Nanobody edits against a bacterial MaoC/PaaZ domain

The target is a MaoC/PaaZ C-terminal domain-containing protein from Bacteria. The binder is a nanobody of 122 residues, numbered sequentially from its first residue. Structures and outcomes here are computed, not measured in a laboratory.

Target sequence: MAELTVGPISRETLQEFASASGDPNPIHVDPAAARAAGMDDVIVHGMFSMAQLGRLLTKSFSQEAIRSFRVSFVAPVPVGAALTCRGRVVDDTKVVLTAALPDGTTVARGEALIDTQEGTRRNRVREG

Starting nanobody: QVQLQESGGGLVQAGGSLRLSCAASGTISVRNIMGWYRQAPGKERELVASITSGGSTKYADSVKGRFTISRDNAKNTVYLQMNSLKPEDTAVYYCAVLIWRVRPVLIMTMYWGQGTQVTVSS

Co-folded model of the target and the binder:
């Protein structure tokens, strides 16, 4: 799967995400409405990181094929950090994803369940 | 662990109305966000509307004033009332739910339904 680099992630970046409309992210949850519903800043930051892993996932798989997408946030992301997002197909129905800091520290791990019988794009782009 | 079943799609003439329903089954946290996305042929999936368990809503600009999202928390069911339908609203409509837990670590999970076809003829 392709690699995706995001950042540096500033407070301004997170504020823009929280107030943005028309975000093309396949997991498009309004962070401002989430804050109004009582979600704290940790959850809003988690939503941003999950969105970046989701962008990587949809580069390789059609959204129709994605049944579930789960992300565990295993270390804090410093303000101003860049993230490198990577993915690996582990079997016919499962993709694992990671987001890491430049020093290699994993900050998030993702898992997607894919229905390969419903028009799935492969990790490699098909020439015809 | 969550399954989503959409219903209410179909064929309707421009200017008409449809009501979509999506029932979620399985283990769902009390706090969650449900929503509707759509994907037309040759286009990327886009958010149509979302609603939190507390009732806060968001709409895509293209549907504001015409579509209304609502939910029944007791049934874990989300609804999309679509009025003044246009041919441009033709798409497969997908239900989705986002759940999370904070302890011991933050885990966020998004589930997607199979989709229901909405076709608006001119």
């Amino acid at each position: 799967m392709a690699e995706l680099t995001v950042g540096p992630i500033s407070r301004e970046t997170l504020q823009e995400f929280a107030s943005a409309s028309g975000d093309p992210n396949p997991i498009h949850v309004d962070p401002a409405a989430a804050r109004a519903a009582g979600m704290d800043d940790v959850i809003v930051h988690g939503m941003f990181s999950m969105a970046q892993l989701g962008r990587l996932l949809t580069k390789s798989f059609s959204q129709e094929a994605i049944r579930s997408f789960r992300v565990s946030f295993v270390a804090p992301v410093p303000v101003g950090a860049a993230l490198t997002c990577r993915g690996r197909v582990v079997d016919d129905t499962k993709v694992v994803l990671t987001a890491a800091l430049p020093d290699g520290t994993t900050v998030a791990r993702g898992e997607a369940l894919i229905d390969t019988q419903e028009g799935t794009r492969r990790n490699r782009v098909r020439e015809g | 662990q969550v399954q989503l079943q959409e219903s209410g799609g179909g064929l309707v003439q421009a200017g008409g109305s449809l009501r979509l329903s999506c029932a979620a089954s399985g283990t769902i946290s009390v706090r969650n966000i449900m929503g509707w996305y759509r994907q037309a042929p040759g286009k990327e999936r886009e958010l149509v509307a979302s609603i939190t368990s507390g009732g806060s809503t968001k709409y895509a600009d293209s549907v504001k004033g015409r579509f209304t999202i609502s939910r029944d928390n007791a049934k874990n069911t989300v609804y999309l009332q679509m009025n003044s339908l246009k041919p441009e609203d033709t798409a497969v409509y997908y239900c989705a739910v986002l759940i999370w837990r904070v302890r011991p670590v933050l885990i966020m999970t998004m589930y997607w339904g199979q989709g229901t076809q909405v076709t608006v003829s001119s």

In the starting model, the nanobody's long CDR3 does most of the work. Its stretch from Leu106 to Trp112 lies along a target strand, with backbone hydrogen bonds to Phe73, Val71, Phe69 and Arg67. Between those bonds, side chains reach outward: Leu106 touches the target's Ile43 and Phe73, Met108 settles among Gly46, Met47, Met50 and Phe73, and Met110 meets Ile27. Earlier in the loop, Leu98 rests against Val29, and Trp100 covers Met39 and Ile43. CDR2 handles a different patch, where Thr52 touches Ala37 on a helix and Lys58 forms a salt bridge with Asp30 in a loop. Two framework residues help: Tyr37 hydrogen-bonds to the backbone of His28, and Arg45 lies against Gln63.

Each trial below edits the current lead, which at first is this starting design.

Trial 1. The edits are Arg31 to Leu in CDR1 and Thr52 to Gln in CDR2. Together they are predicted to weaken binding greatly, so the current lead stays. Before the edits, Arg31 only grazes the target's Ala37, while Thr52 makes firmer contact with the same residue. Afterward, the model no longer places the binder with confidence, so no new contacts can be read. One possible reason is that glutamine is bulkier than threonine beside that small alanine, but the pair cannot be separated.

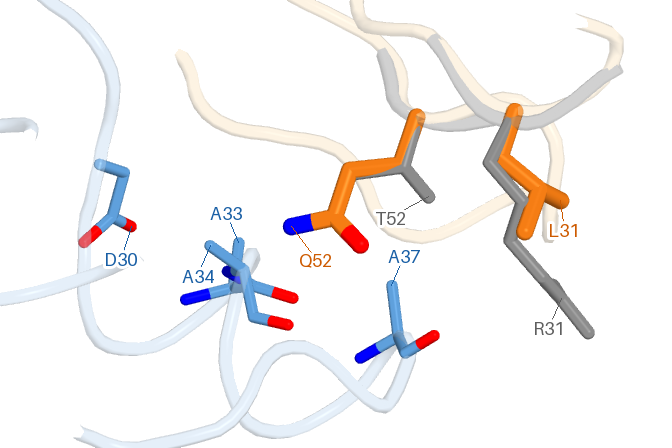
Arg31 to Leu and Thr52 to Gln laid onto the earlier design's pose, with old side chains gray, new ones orange, and the target's Asp30, Ala33, Ala34 and Ala37 blue. The close-ups each come from a single predicted structure, whose polar contacts are dashed; the text counts only contacts that most of the models share.

Trial 2. Three edits come together: Ser56 to Asn in CDR2, and Leu98 to Phe and Met110 to Ser in CDR3. The predicted effect is strongly negative, and the lead is unchanged. Ser56 had little to lose, with only a light touch on the target's Ala36. Leu98 sat against Val29, and Met110 against Ile27, with its backbone bonded to Phe69. The variant has no reliable placement. Serine is small and polar, so it probably serves poorly beside Ile27, though any of the three edits could be responsible.

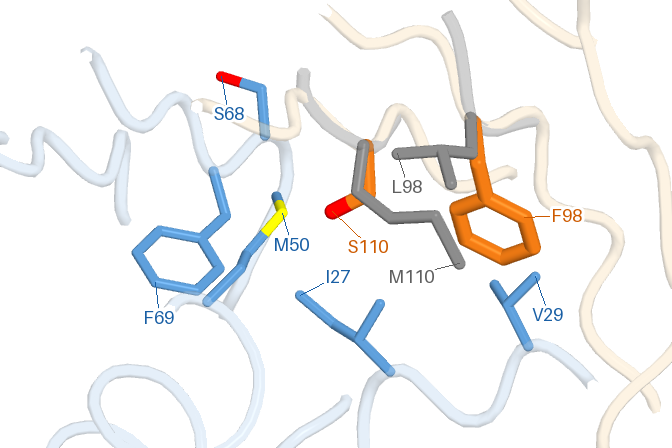
Met110 to Ser and Leu98 to Phe laid onto the earlier design's pose, near the target's Ile27, Val29, Met50, Ser68 and Phe69.

Trial 3. This trial combines Thr52 to Gly and Ser56 to Glu in CDR2 with Leu98 to Ala in CDR3. It is predicted to diminish binding, and the lead is kept. Gly52 now only skims the target's Ala37, whereas Glu56 leans on Ala36 more firmly than serine did. Ala98 still touches Val29. Elsewhere, Arg45 gains Pro26 and Met110 gains His28, while Trp112 loses its side-chain contact with Arg67. A likely reason is that glycine and alanine offer less surface than the residues they replace, which the new contacts do not make up for.

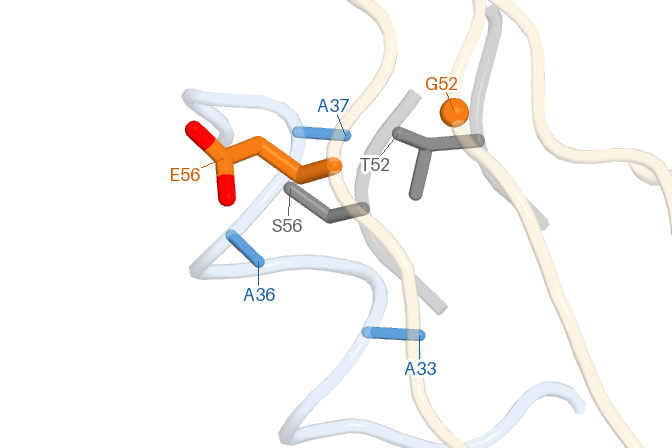
Ser56 to Glu and Thr52 to Gly, near the target's Ala33, Ala36 and Ala37.

Trial 4. Lys58 in CDR2 becomes Tyr, and in CDR3 Met108 becomes Ile and Met110 becomes Leu. Predicted binding stays about the same, so the edits are not carried forward. Tyr58 gives up the salt bridge with the target's Asp30 and only grazes Ser21. Ile108 keeps Met50, Phe73 and the backbone bond to Val71, but loses Gly46 and Met47. Leu110 keeps its backbone bond to Phe69 without the Ile27 contact. Leu98 also leaves Val29, while Ile33 gains Ala37. The contacts do not explain why so many losses cost so little.

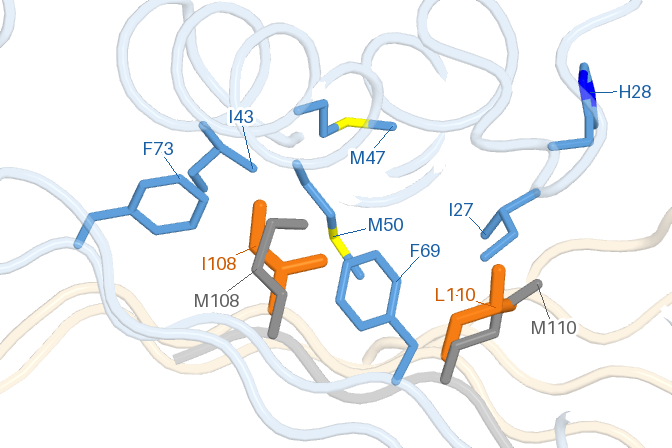
Met108 to Ile and Met110 to Leu, near the target's Ile27, His28, Ile43, Met47, Met50, Phe69 and Phe73.

Trial 5. All three edits fall in the CDR3 strand: Leu106 to Met, Thr109 to Pro and Met110 to Leu. They are predicted to weaken binding greatly, and the lead stands. Leu106 had covered the target's Ile43 and Phe73, Thr109 had touched Arg70, and Met110 had met Ile27; the first and last also had backbone bonds to the target strand. None of this can be traced in the variant, whose position is uncertain. Proline is rigid and may disturb the strand, but this trial does not isolate it.

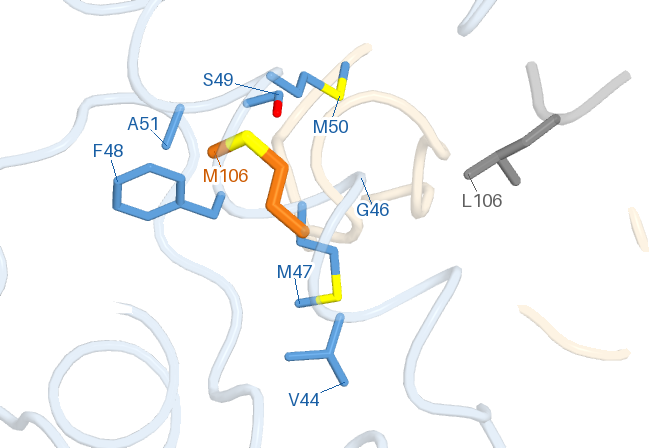
Leu106 to Met laid onto the earlier design's pose, near the target's Val44, Gly46, Met47, Phe48, Ser49, Met50 and Ala51.

Trial 6. The edits are Lys58 to Asp in CDR2 and Met108 to Phe in CDR3. The predicted effect is negative and large, leaving the lead in place. Here the model does show a pose. Phe108 keeps Met47, Met50, Phe73 and the backbone bond to Val71, and trades Gly46 for Ile43. At position 58, a salt bridge with the target's Asp30 gives way to two negative charges close together. That repulsion is a plausible cause, although Thr52 also loses Ala37, Leu98 loses Val29, and phenylalanine's own share is unknown.

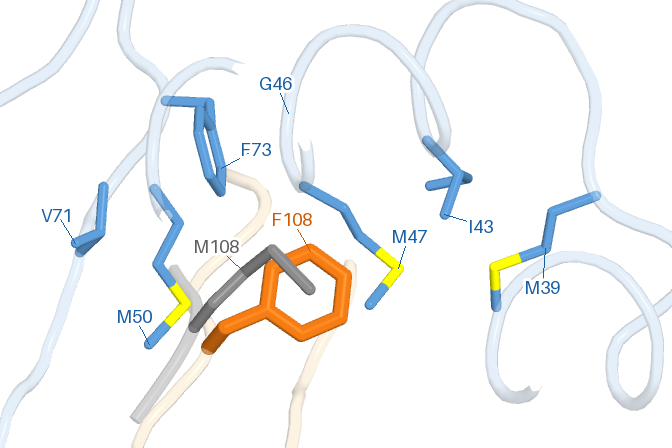
Met108 to Phe, near the target's Met39, Ile43, Gly46, Met47, Met50, Val71 and Phe73.

Trial 7. Thr52 to His in CDR2 is joined by Leu98 to Pro and Leu106 to Ile in CDR3. The set is predicted to diminish binding severely, and the lead does not change. In the lead, these positions touch the target's Ala37, Val29, and Ile43 with Phe73, respectively. The variant's pose is too uncertain to show what replaces those contacts. Leucine to isoleucine is a modest change, so the rigid proline or the larger, polar histidine seems a likelier source of trouble, but that remains a guess.

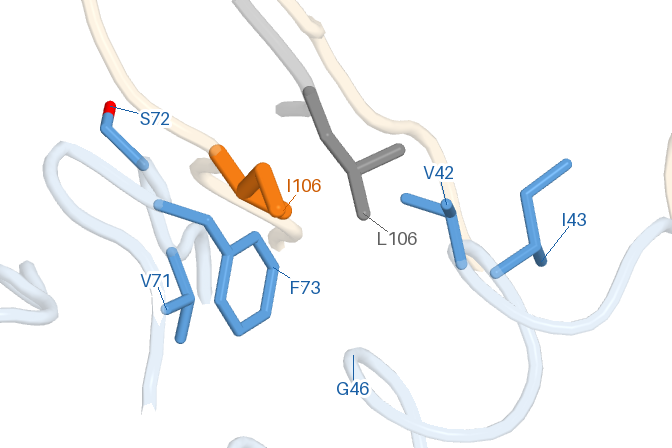
Leu106 to Ile laid onto the earlier design's pose, near the target's Val42, Ile43, Gly46, Val71, Ser72 and Phe73.

Trial 8. Two larger aromatic residues go in: Ile33 to Trp in CDR1 and Met108 to Tyr in CDR3. Binding is predicted to weaken greatly, so neither is kept. Ile33 had brushed the target's Val29, Ala34 and Met39, while Met108 had nestled among Gly46, Met47, Met50 and Phe73. With both changed, the model cannot settle the complex. Both new side chains are bulky, and crowding is a reasonable inference, with no way to say which matters more.

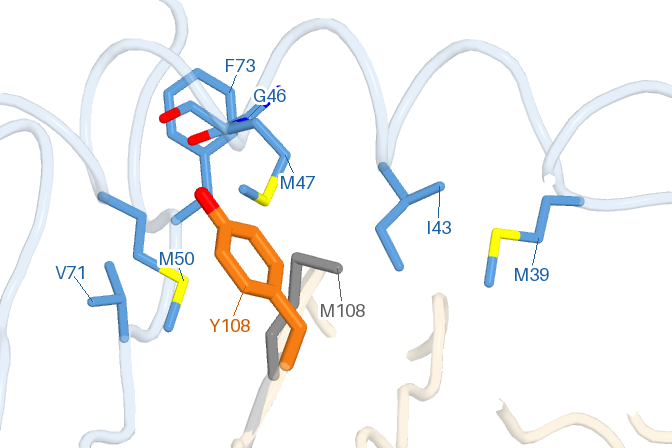
Met108 to Tyr, near the target's Met39, Ile43, Gly46, Met47, Met50, Val71 and Phe73.

Trial 9. Arg31 in CDR1 and Thr52 in CDR2 both become Tyr. The predicted effect is strongly negative, and the lead remains. Both original residues meet the target's Ala37, Arg31 lightly and Thr52 more closely. No trustworthy contacts replace them. Two large aromatic rings near one small alanine may simply be too much bulk, though the model gives no pose that would confirm it.

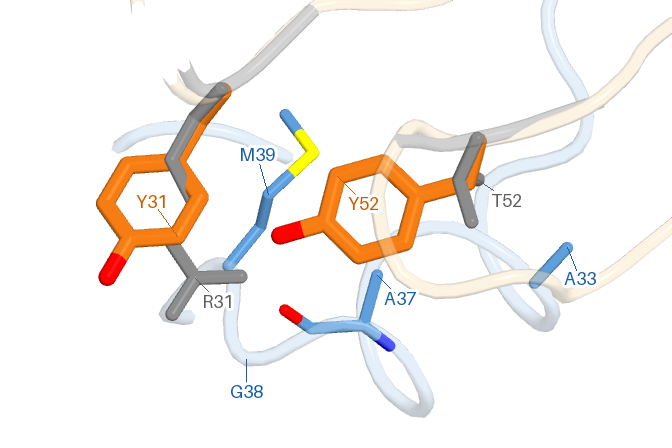
Thr52 to Tyr and Arg31 to Tyr laid onto the earlier design's pose, near the target's Ala33, Ala37, Gly38 and Met39.

Trial 10. Arg31 to Tyr in CDR1 returns, now with Met108 to Ile in CDR3. The pair is predicted to weaken binding greatly, and the lead holds. Arg31's light touch on the target's Ala37 and Met108's broad contact with the Met47 and Met50 region both vanish into an uncertain pose. Ile108 was tolerated in trial 4 alongside other edits, so suspicion falls more on Tyr31, without proof.

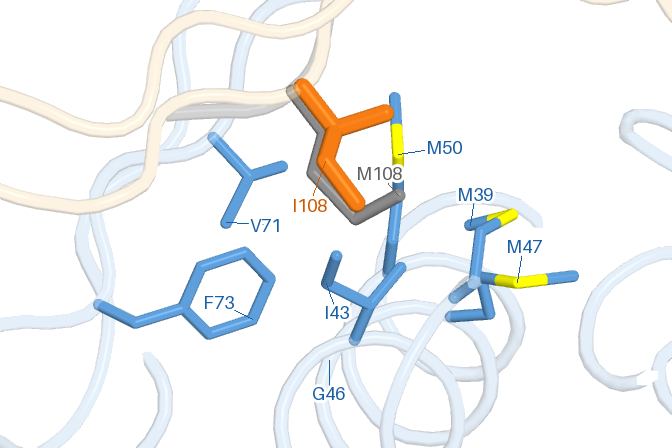
Met108 to Ile laid onto the earlier design's pose, near the target's Met39, Ile43, Gly46, Met47, Met50, Val71 and Phe73.

Trial 11. In the CDR3 strand, Leu106 becomes Asn and Thr109 becomes Trp. Predicted binding drops sharply, and the lead is retained. Leu106 had put an apolar side chain against the target's Ile43 and Phe73; Thr109 had touched Arg70. The variant has no dependable placement. Asparagine is polar and suits that greasy spot poorly, which may contribute, but the much larger tryptophan arrives at the same time.

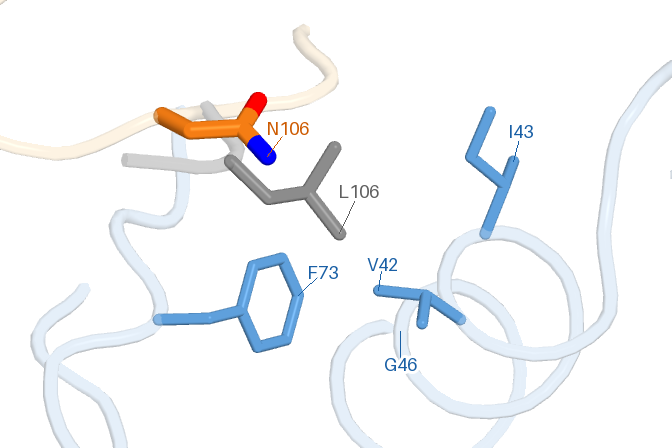
Leu106 to Asn laid onto the earlier design's pose, near the target's Val42, Ile43, Gly46 and Phe73.

Trial 12. Ser56 in CDR2 and Val105 in CDR3 both become Ile. The change is predicted to strengthen binding, and this variant becomes the current lead. Ser56 had only grazed the target's Ala36; Ile56 now rests firmly against Ala33 and Ala37. Ile105 still makes only light contact, with Ser72, Phe73 and Val74. Leu98 also gains Met47, and Trp112 gains Phe69. The clearest inference is that an apolar side chain suits the alanine-rich helix better than serine, though Ile105 may share the credit.

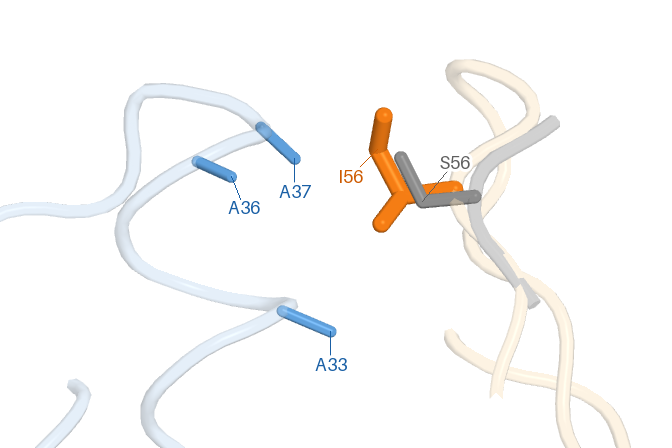
Ser56 to Ile, near the target's Ala33, Ala36 and Ala37.

Trial 13. Working from the new lead, the edits are Lys58 to Met in CDR2 and Ile107 to Ser in CDR3. They are predicted to diminish binding, so the lead stays. Lys58 had a salt bridge with the target's Asp30 and a hydrogen bond to the backbone of Ala18. Met58 still touches Asp30, and adds His28, but has no charge to offer. Ser107 keeps Ser72 and loses Arg70. Losing the charge pairing and shrinking residue 107 could each contribute.

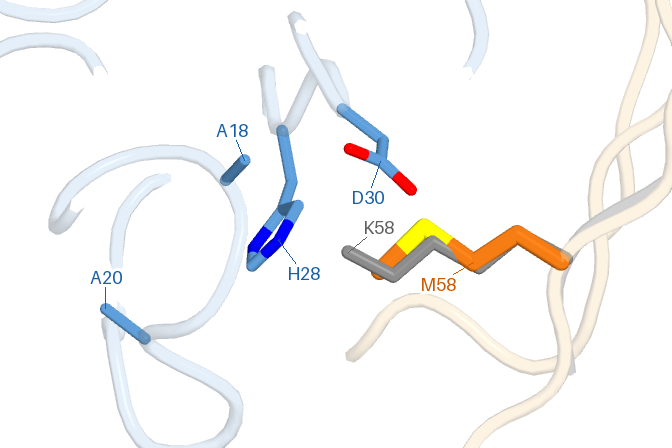
Lys58 to Met, near the target's Ala18, Ala20, His28 and Asp30.

Trial 14. Two CDR3 leucines change, Leu98 to Phe and Leu106 to Arg. The predicted effect is negative and large, and the lead is unchanged. In the lead, Leu98 touches the target's Met47 and Met50, while Leu106 covers Val42, Ile43 and Phe73. The variant's pose cannot be trusted. Placing a charged arginine where leucine met three apolar residues is a likely problem, but Phe98 may add to it.

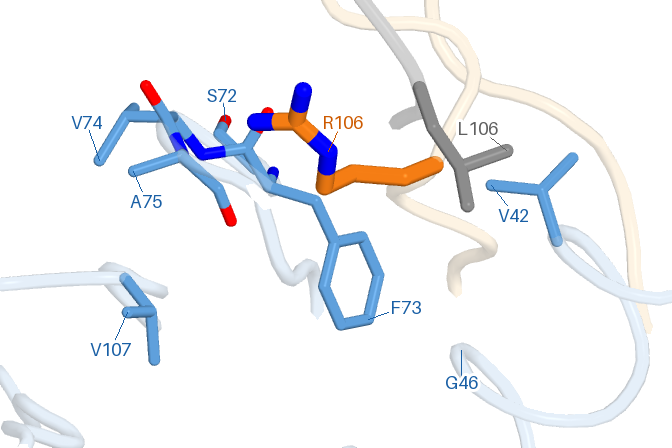
Leu106 to Arg laid onto the earlier design's pose, near the target's Val42, Gly46, Ser72, Phe73, Val74, Ala75 and Val107.

Trial 15. The edits are Lys58 to Asn in CDR2, with Ile99 to Gln and Met110 to Leu in CDR3. Together they are predicted to boost binding, and all three are carried forward in a new lead. Asn58 swaps the salt bridge for a hydrogen bond to the target's Asp30. Residue 99 has no steady contact before or after. Leu110 keeps both Ile27 and the backbone bond to Phe69. Thr52 loses Ala37, and Trp112 shifts from Phe69 to His28. Asparagine's polar side chain suits Asp30, but the contacts do not show which edit brings the gain.

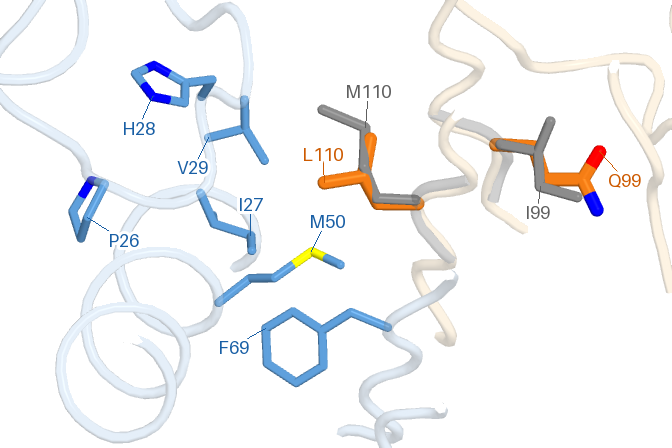
Met110 to Leu and Ile99 to Gln, near the target's Pro26, Ile27, His28, Val29, Met50 and Phe69.

Trial 16. In CDR3, Leu98 becomes Tyr and Leu110 becomes Ser. This is predicted to weaken binding greatly, so the lead survives. Leu98 had touched the target's Val29 and Met50; Tyr98 finds no steady partner. Ser110 keeps the backbone bond to Phe69 but loses Ile27. Tyr37 also loses side-chain contact with His28, and Ser50 its hydrogen bond to Asp30, while Ile33 gains Val29. The shared theme is probably lost apolar contact.

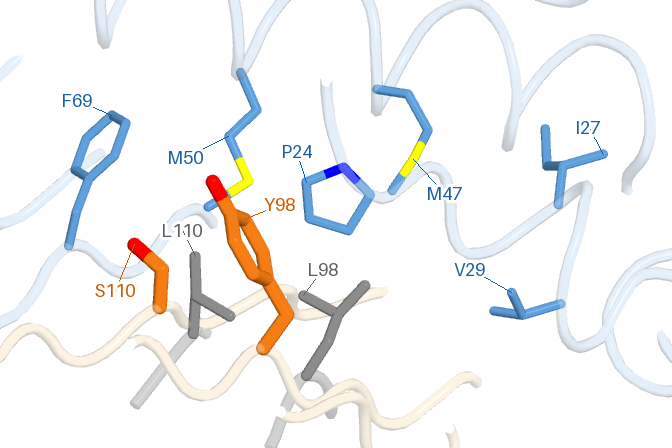
Leu110 to Ser and Leu98 to Tyr, near the target's Pro24, Ile27, Val29, Met47, Met50 and Phe69.

The best design overall is the one from trial 15. It carries Ser56 to Ile, Lys58 to Asn, Ile99 to Gln, Val105 to Ile and Met110 to Leu, and is predicted to bind far better than the start. Confidence in its modelled interface is moderate.

Final nanobody: QVQLQESGGGLVQAGGSLRLSCAASGTISVRNIMGWYRQAPGKERELVASITSGGITNYADSVKGRFTISRDNAKNTVYLQMNSLKPEDTAVYYCAVLQWRVRPILIMTLYWGQGTQVTVSS

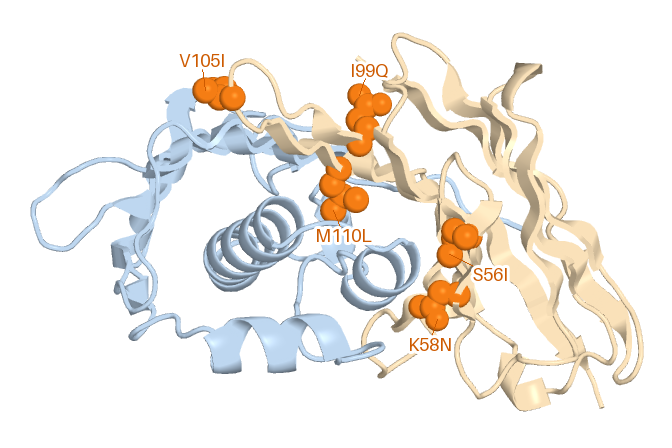
The whole final complex, with the target pale blue, the binder pale orange, and the side chains that differ from the start shown as orange spheres.

What does this target want from a binder? The predictions favor a CDR3 strand that pairs with the target strand from Arg67 to Phe73 and carries apolar side chains at the right points. Leucine is the safest choice at 98 and 106: every replacement tried there came with a predicted loss, though always in company. Position 108 favors methionine; isoleucine was tolerated once, while phenylalanine and tyrosine appeared only in much weaker variants. Position 110 accepts methionine or leucine, but serine fared badly twice, and in the one readable case it kept the backbone bond while losing Ile27.

In CDR2, position 56 favors an apolar side chain against the alanine-rich helix; asparagine and glutamate there came with losses. Position 58 faces Asp30, where lysine or asparagine fits and a negative charge is best avoided. Tyrosine's neutral result warns against treating that contact as essential. Threonine at 52 and arginine at 31 are best left alone, since no substitute helped, even though neither makes a strong contact. Finally, be wary of proline or added bulk in and around the strand, remembering that these edits were never tested singly.